The target is a pentapeptide repeat-containing protein from Ilumatobacter.

Target sequence: MGTDTNVERAAGGDEQDPSTAEPDVRNLSKADLYELDLSGADLSGANLSVARLDGCDLSGALLTQADLSGAILAGANLTGADLSGANLNWADLARANLTDANLSDANMEMTITIGTRFNNTTMPDGSTR

Starting minibinder: MSRRMRRNKKEIIRYLKQILENMDDIVVEFEGDLSDEIIDGLAAASKATVNMVKELEDQIANA

The two are predicted to dock like this:
Amino acid sequence: MGTDTNVERAAGGDEQDPSTAEPDVRNLSKADLYELDLSGADLSGANLSVARLDGCDLSGALLTQADLSGAILAGANLTGADLSGANLNWADLARANLTDANLSDANMEMTITIGTRFNNTTMPDGSTR
Amino acid sequence: MSRRMRRNKKEIIRYLKQILENMDDIVVEFEGDLSDEIIDGLAAASKATVNMVKELEDQIANA
């Protein structure tokens, strides 16, 4: 709970507008967010490139169109997350849990998925794994 | 950087990407039969291999 509001407030920007794209003013590139509770956070369109997100709770998070290139998501909980259109090129998803997650149209070209849990997951091509 | 050196770096990248595919194939093919130690080892090896590809690509781009 607290960490969800921390991310939204720390970015600071257009706090008044209820846009779905708070990431327009949020640059979290290379941020150290290790093991934070970000469940349900709206991070759509955010720049999270090279961010440290390993062990985070991102369950139910909105990460549509987010830039997660090079991000470390090892062991993260991404159950139910919406990663549609996200850039995960070079990201590390080792042992992450993507149960019920949506990866449609995501870029996973050089993404590490060793030990990643895919269960009822919409894959980049739209198929369910 | 000479044309030969650039070509060699691209060739090394091609081999490293094949290694990454082979590691993915091991996990897919033998899912359920791999110990945690082997999966963790493959994850660490994949991370190291990706870092090597990235380093070589940076060298090519900065030449």

All structures and outcomes here come from computational prediction, and none has been measured in an experiment.

## Mutant 1: positions 39 and 53

Q: Are the binder swaps Ile39Glu and Val53Met expected to increase affinity for the target?

A: No; a large decrease is expected. In the parent (the best design so far, here the starting one), both residues sit on helix 2. Ile39 lies against the target's Arg95, and Val53 against its Trp90 and Met110. The mutant cannot be placed reliably on the target, so its contacts offer no explanation.

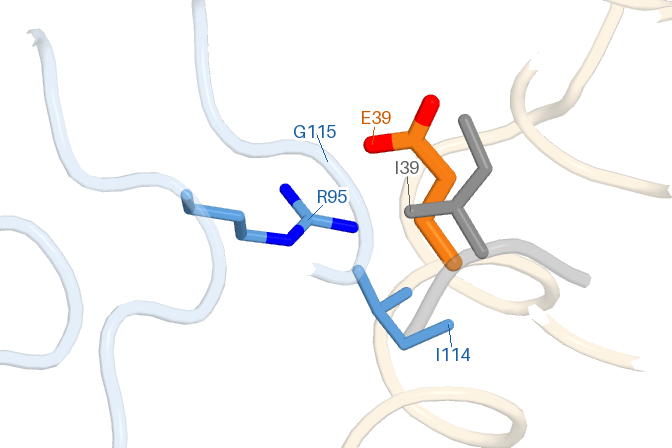
Ile39Glu near the target's Arg95, Ile114 and Gly115, with the old side chain gray, the new one orange and target residues blue. Throughout, dashed lines are the polar contacts of just the one model drawn; the text counts only contacts that most of the models share.

## Mutant 2: positions 24 and 39

Q: Is the binder predicted to bind better with Asp24Val and Ile39Asp?

A: No, much worse. The parent's Asp24, on helix 1, only grazes the target's Thr113 and Ile114. The mutant's placement is again uncertain. An acid at 39 might seem a natural partner for the target's Arg95, but neither mutant carrying one supports that idea.

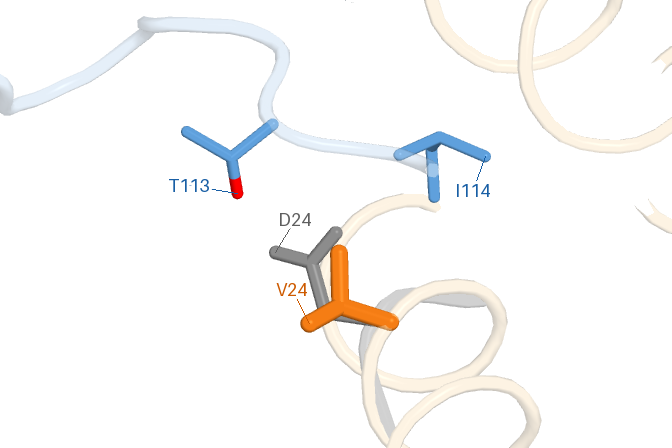
Asp24Val near the target's Thr113 and Ile114, with the mutant laid onto the parent's pose.

## Mutant 3: positions 20 and 36

Q: In what direction, if any, would Leu20Gly and Asp36Asn move predicted binding?

A: Downward. On helix 1, Leu20 brushes the target's Met110, whereas glycine makes no lasting contact. On helix 2, Asn36 keeps the aspartate's backbone hydrogen bond to the target's Arg95 but, being neutral, loses the salt bridge. The binder's Ser46 also leaves the target's Ile112. The lost charge may matter, as may glycine's tendency to loosen helices.

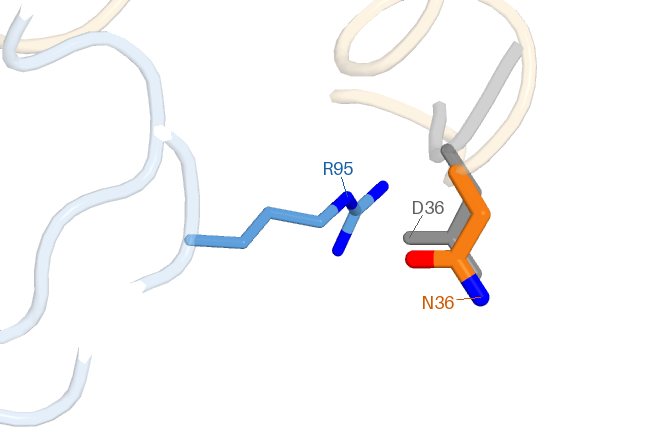
Asp36Asn beside the target's Arg95.

## Mutant 4: positions 39 and 46

Q: Should we expect Ile39Val and Ser46Lys to raise affinity?

A: No; a large drop is expected. The parent's small Ser46, on helix 2, rests against the target's Ile112. A long, charged lysine may fit poorly there, while valine shortens the side chain facing the target's Arg95. With no trustworthy pose for the mutant, these remain guesses.

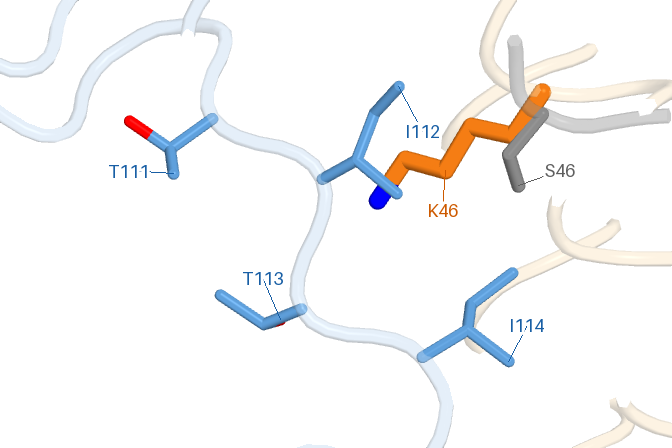
Ser46Lys near the target's Thr111, Ile112, Thr113 and Ile114.

## Mutant 5: positions 23 and 24

Q: Does the modelled binder bind better with Met23Leu and Asp24His?

A: No, worse. Leu23, on helix 1, skims the target's Ile114 just as methionine does. His24 leans on Ile114 more fully than aspartate, so the contacts do not explain the decline.

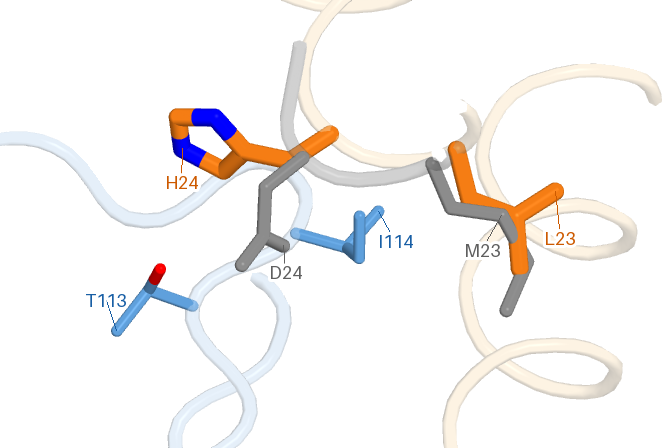
Asp24His and Met23Leu near the target's Thr113 and Ile114.

## Mutant 6: positions 43 and 57

Q: Which way, if at all, would Ala43Asn and Glu57Thr shift predicted binding?

A: Downward. Both sit on helix 2. Asn43 keeps alanine's contact with the target's Ile114, but brings a polar amide to that greasy side chain without gaining a hydrogen bond. Glu57 lies against the target's Trp90, which the shorter threonine hardly reaches. Either change could be responsible.

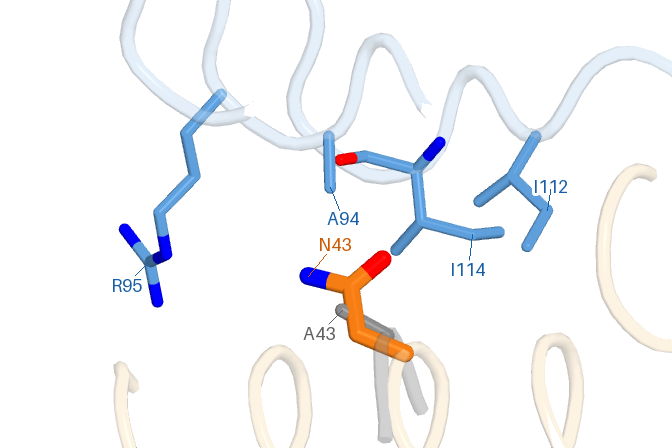
Ala43Asn among the target's Ala94, Arg95, Ile112 and Ile114.

## Mutant 7: positions 24 and 36

Q: Are Asp24Ser and Asp36Glu expected to increase affinity?

A: No; a decrease is expected. Glu36 preserves both the backbone hydrogen bond and the salt bridge to the target's Arg95. Ser24 still grazes the target's Ile114 but loses the faint contact with Thr113. Such small differences give no clear reason for the result.

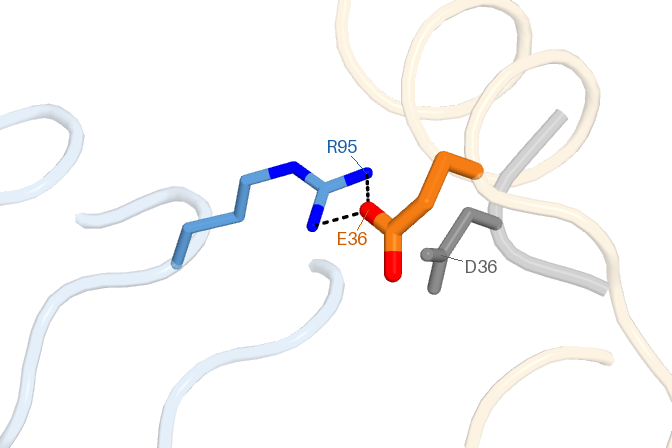
Asp36Glu beside the target's Arg95.

## Mutant 8: positions 17 and 43

Q: Is binding predicted to be better with Lys17Arg and Ala43Asn?

A: No, far worse. The parent's Lys17, on helix 1, makes only glancing contact with the target's Met110, and the mutant has no dependable pose to inspect. Asn43 has now accompanied two declines, which casts suspicion on it without isolating it. The starting design is still the parent.

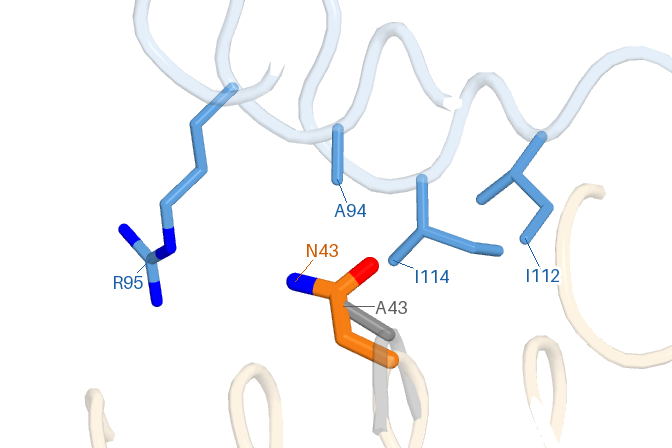
Ala43Asn near the target's Ala94, Arg95, Ile112 and Ile114.

## Mutant 9: positions 28 and 47

Q: In what direction, if any, would Val28Tyr and Lys47Arg move computed binding?

A: Upward. Val28, on helix 1, has no consistent target contact, but tyrosine reaches the target's Arg129, and aromatic rings pair well with arginine. On helix 2, Arg47 keeps lysine's contact with the target's Ile112 and adds a salt bridge to Asp92. The binder's Leu20 also settles against the target's Met110. Either swap may contribute, and both carry forward in the new parent.

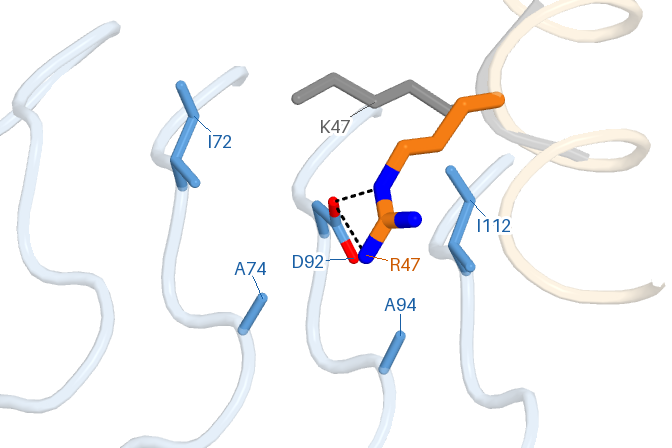
Lys47Arg among the target's Ile72, Ala74, Asp92, Ala94 and Ile112.

## Mutant 10: position 20

Q: Is Leu20Phe expected to increase the binder's affinity?

A: Yes, an increase is expected. Leucine meets only the target's Met110, while phenylalanine spreads across Met110, Thr111 and Ile112. This lone swap earns the credit, probably because its broad ring covers more of a largely nonpolar loop. Phe20 joins the parent.

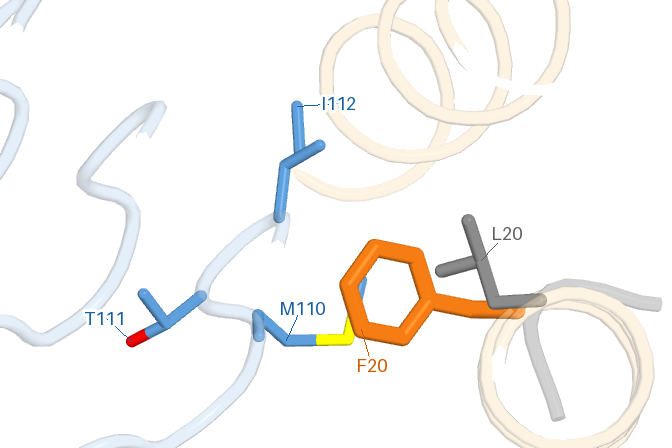
Leu20Phe beside the target's Met110, Thr111 and Ile112.

## Mutant 11: positions 40 and 46

Q: Does the binder hold the target better in the prediction with Asp40Thr and Ser46Leu?

A: No, much worse. Asp40, on helix 2, forms a salt bridge with the target's Arg95, and threonine loses touch with the target altogether. Leu46 still meets the target's Ile112, but the binder's Arg47 no longer does. The binder's Asp36 salt bridge and Ile39 packing with Arg95 go too. The missing charge, or extra bulk at 46, may unsettle this helix.

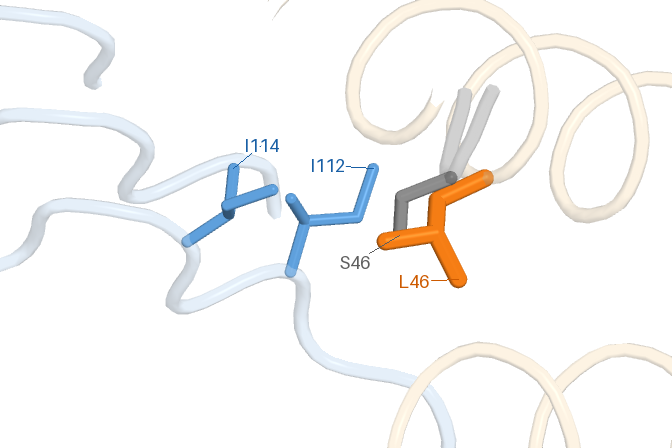
Ser46Leu near the target's Ile112 and Ile114.

## Mutant 12: positions 24 and 43

Q: Where, if anywhere, would Asp24Asn and Ala43Tyr take predicted binding?

A: Upward. Where aspartate only grazes the target, Asn24 rests on its Thr113 and hydrogen-bonds to that residue, including its backbone, and to the backbone of Thr111. An amide can donate hydrogen bonds, which a charged carboxylate cannot.

Ala43 meets only the target's Ile114, whereas Tyr43 covers Asp92, Ala94, Ile112 and Ile114 and hydrogen-bonds to Asp92. The binder's Asp36 salt bridge and Ile39 packing with the target's Arg95 disappear, so they seem dispensable here. The swaps cannot be credited separately, and both pass into the parent.

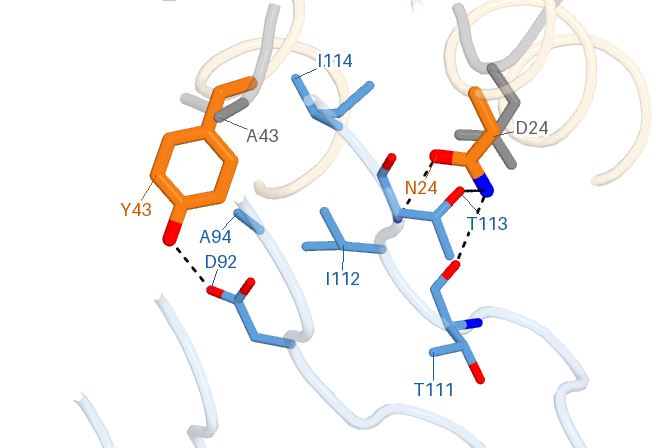
Ala43Tyr and Asp24Asn with the target's Asp92, Ala94, Thr111, Ile112, Thr113 and Ile114.

## Mutant 13: position 20

Q: Is Phe20Glu expected to strengthen binding?

A: No; a large decrease is expected. Glutamate retains the target's Met110 but gives up Thr111 and Ile112, and a new contact between the binder's Ser46 and the target's Ile114 does not compensate. Together with the glycine, leucine and phenylalanine results, this suggests that position 20 needs nonpolar bulk.

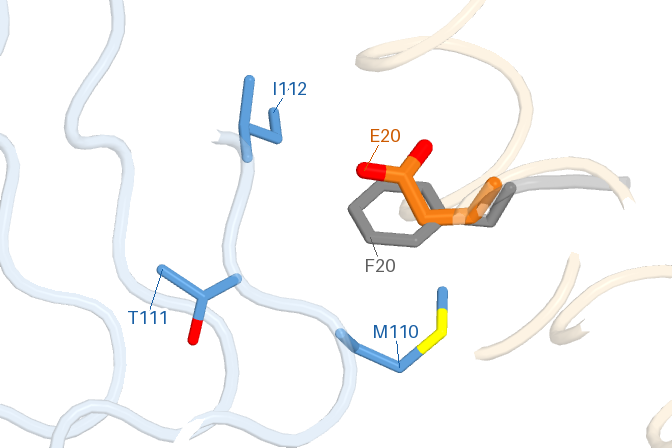
Phe20Glu beside the target's Met110, Thr111 and Ile112.

## Mutant 14: positions 28 and 53

Q: Is the binder predicted to bind better with Tyr28Arg and Val53Phe?

A: No, far worse. The parent's Tyr28 now lies against the target's Phe118 and Arg129. Arginine loses Phe118 and puts a positive charge beside Arg129, where repulsion is likely. Phe53 keeps valine's contacts with the target's Trp90 and Met110, but the binder's Glu57 comes off Trp90, perhaps through crowding. Either swap could do the damage.

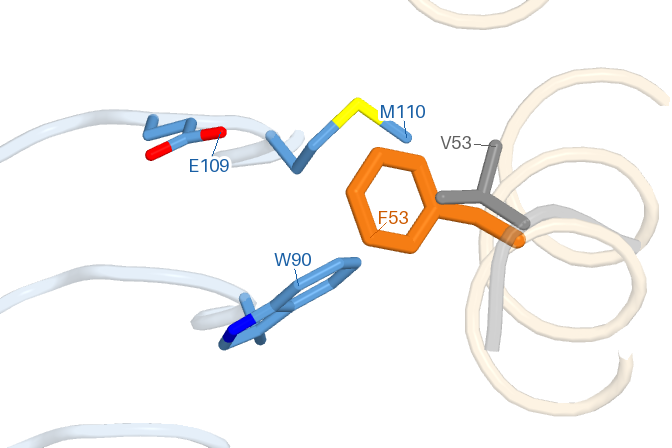
Val53Phe near the target's Trp90, Glu109 and Met110.

## Mutant 15: positions 21 and 47

Q: In what direction, if any, would Glu21Asp and Arg47Lys move predicted binding?

A: No direction; it stays about level. Glu21, on helix 1, just brushes the target's Met110, and aspartate falls short of it. Arg47 rests on the target's Ile112, while lysine only skims Ile112 and Asp92. Arginine therefore seems inessential in this setting, though the parent keeps both Glu21 and Arg47.

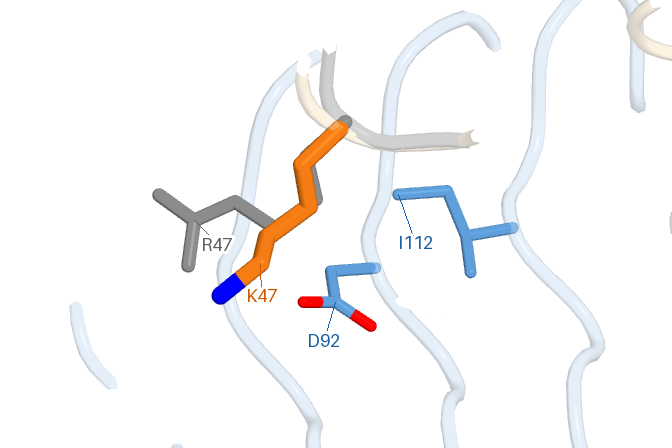
Arg47Lys near the target's Asp92 and Ile112.

## Mutant 16: positions 23 and 42

Q: Are Met23Phe and Leu42Phe expected to increase affinity?

A: Yes, an increase is expected. In the parent, both residues merely graze the target's Ile114. Phe23 does the same, but Phe42, on helix 2, sits properly against it. Fuller cover of this hydrophobic side chain is a plausible reason, although neither swap is tested alone. Both are kept.

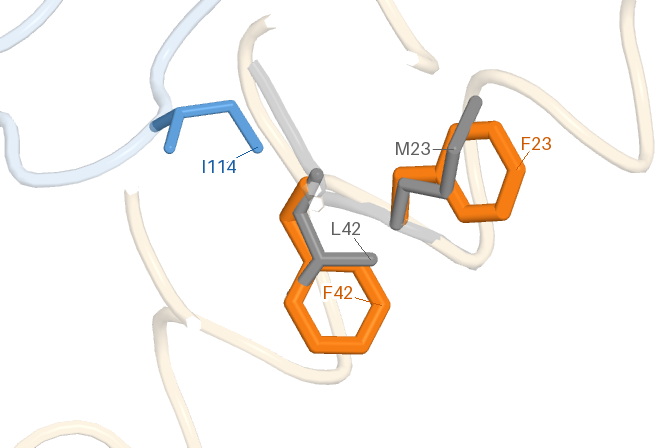
Leu42Phe and Met23Phe near the target's Ile114.

## The resulting design

Mutant 16 is the best design overall, with a confidently modelled interface and far better predicted binding than the start. It carries Leu20Phe, Met23Phe, Asp24Asn, Val28Tyr, Leu42Phe, Ala43Tyr and Lys47Arg.

Final sequence: MSRRMRRNKKEIIRYLKQIFENFNDIVYEFEGDLSDEIIDGFYAASRATVNMVKELEDQIANA

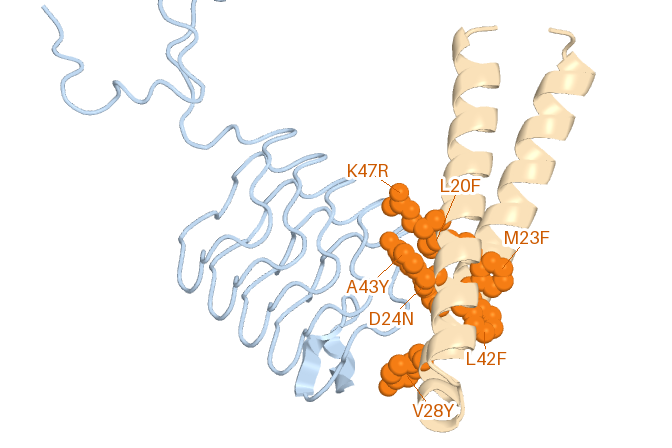
The whole final complex, with the target pale blue, the binder pale orange and side chains that differ from the start as orange spheres.

## What this target wants

The predictions favor two helices covering the target's loop from Met110 to Ile114. On binder helix 1, the clearest preference is a large nonpolar ring at 20. They also favor, with evidence only from paired swaps, Asn24 for hydrogen bonds to the loop and Tyr28 against the target's Phe118 and Arg129. The binder's Val27 covers the target's Ile114, and its Lys17 pairs with the target's Glu109 while resting on Met110.

On helix 2, the favored design sets Phe42 and Tyr43 against the target's Ile114, with the tyrosine also hydrogen-bonding to Asp92. A small Ser46 lies on the target's Ile112, and Val50, Val53, Lys54 and Glu57 line its Trp90. The binder's Asp40 and Arg47 form salt bridges with the target's Arg95 and Asp92 respectively, although lysine appears tolerable at 47.

The predictions argue most directly against glutamate at binder position 20. More tentatively, since each comes with another swap, they disfavor glycine at 20, arginine at 28, replacing Ile39 or Asp40, asparagine at 43, and larger side chains at 46 or 53.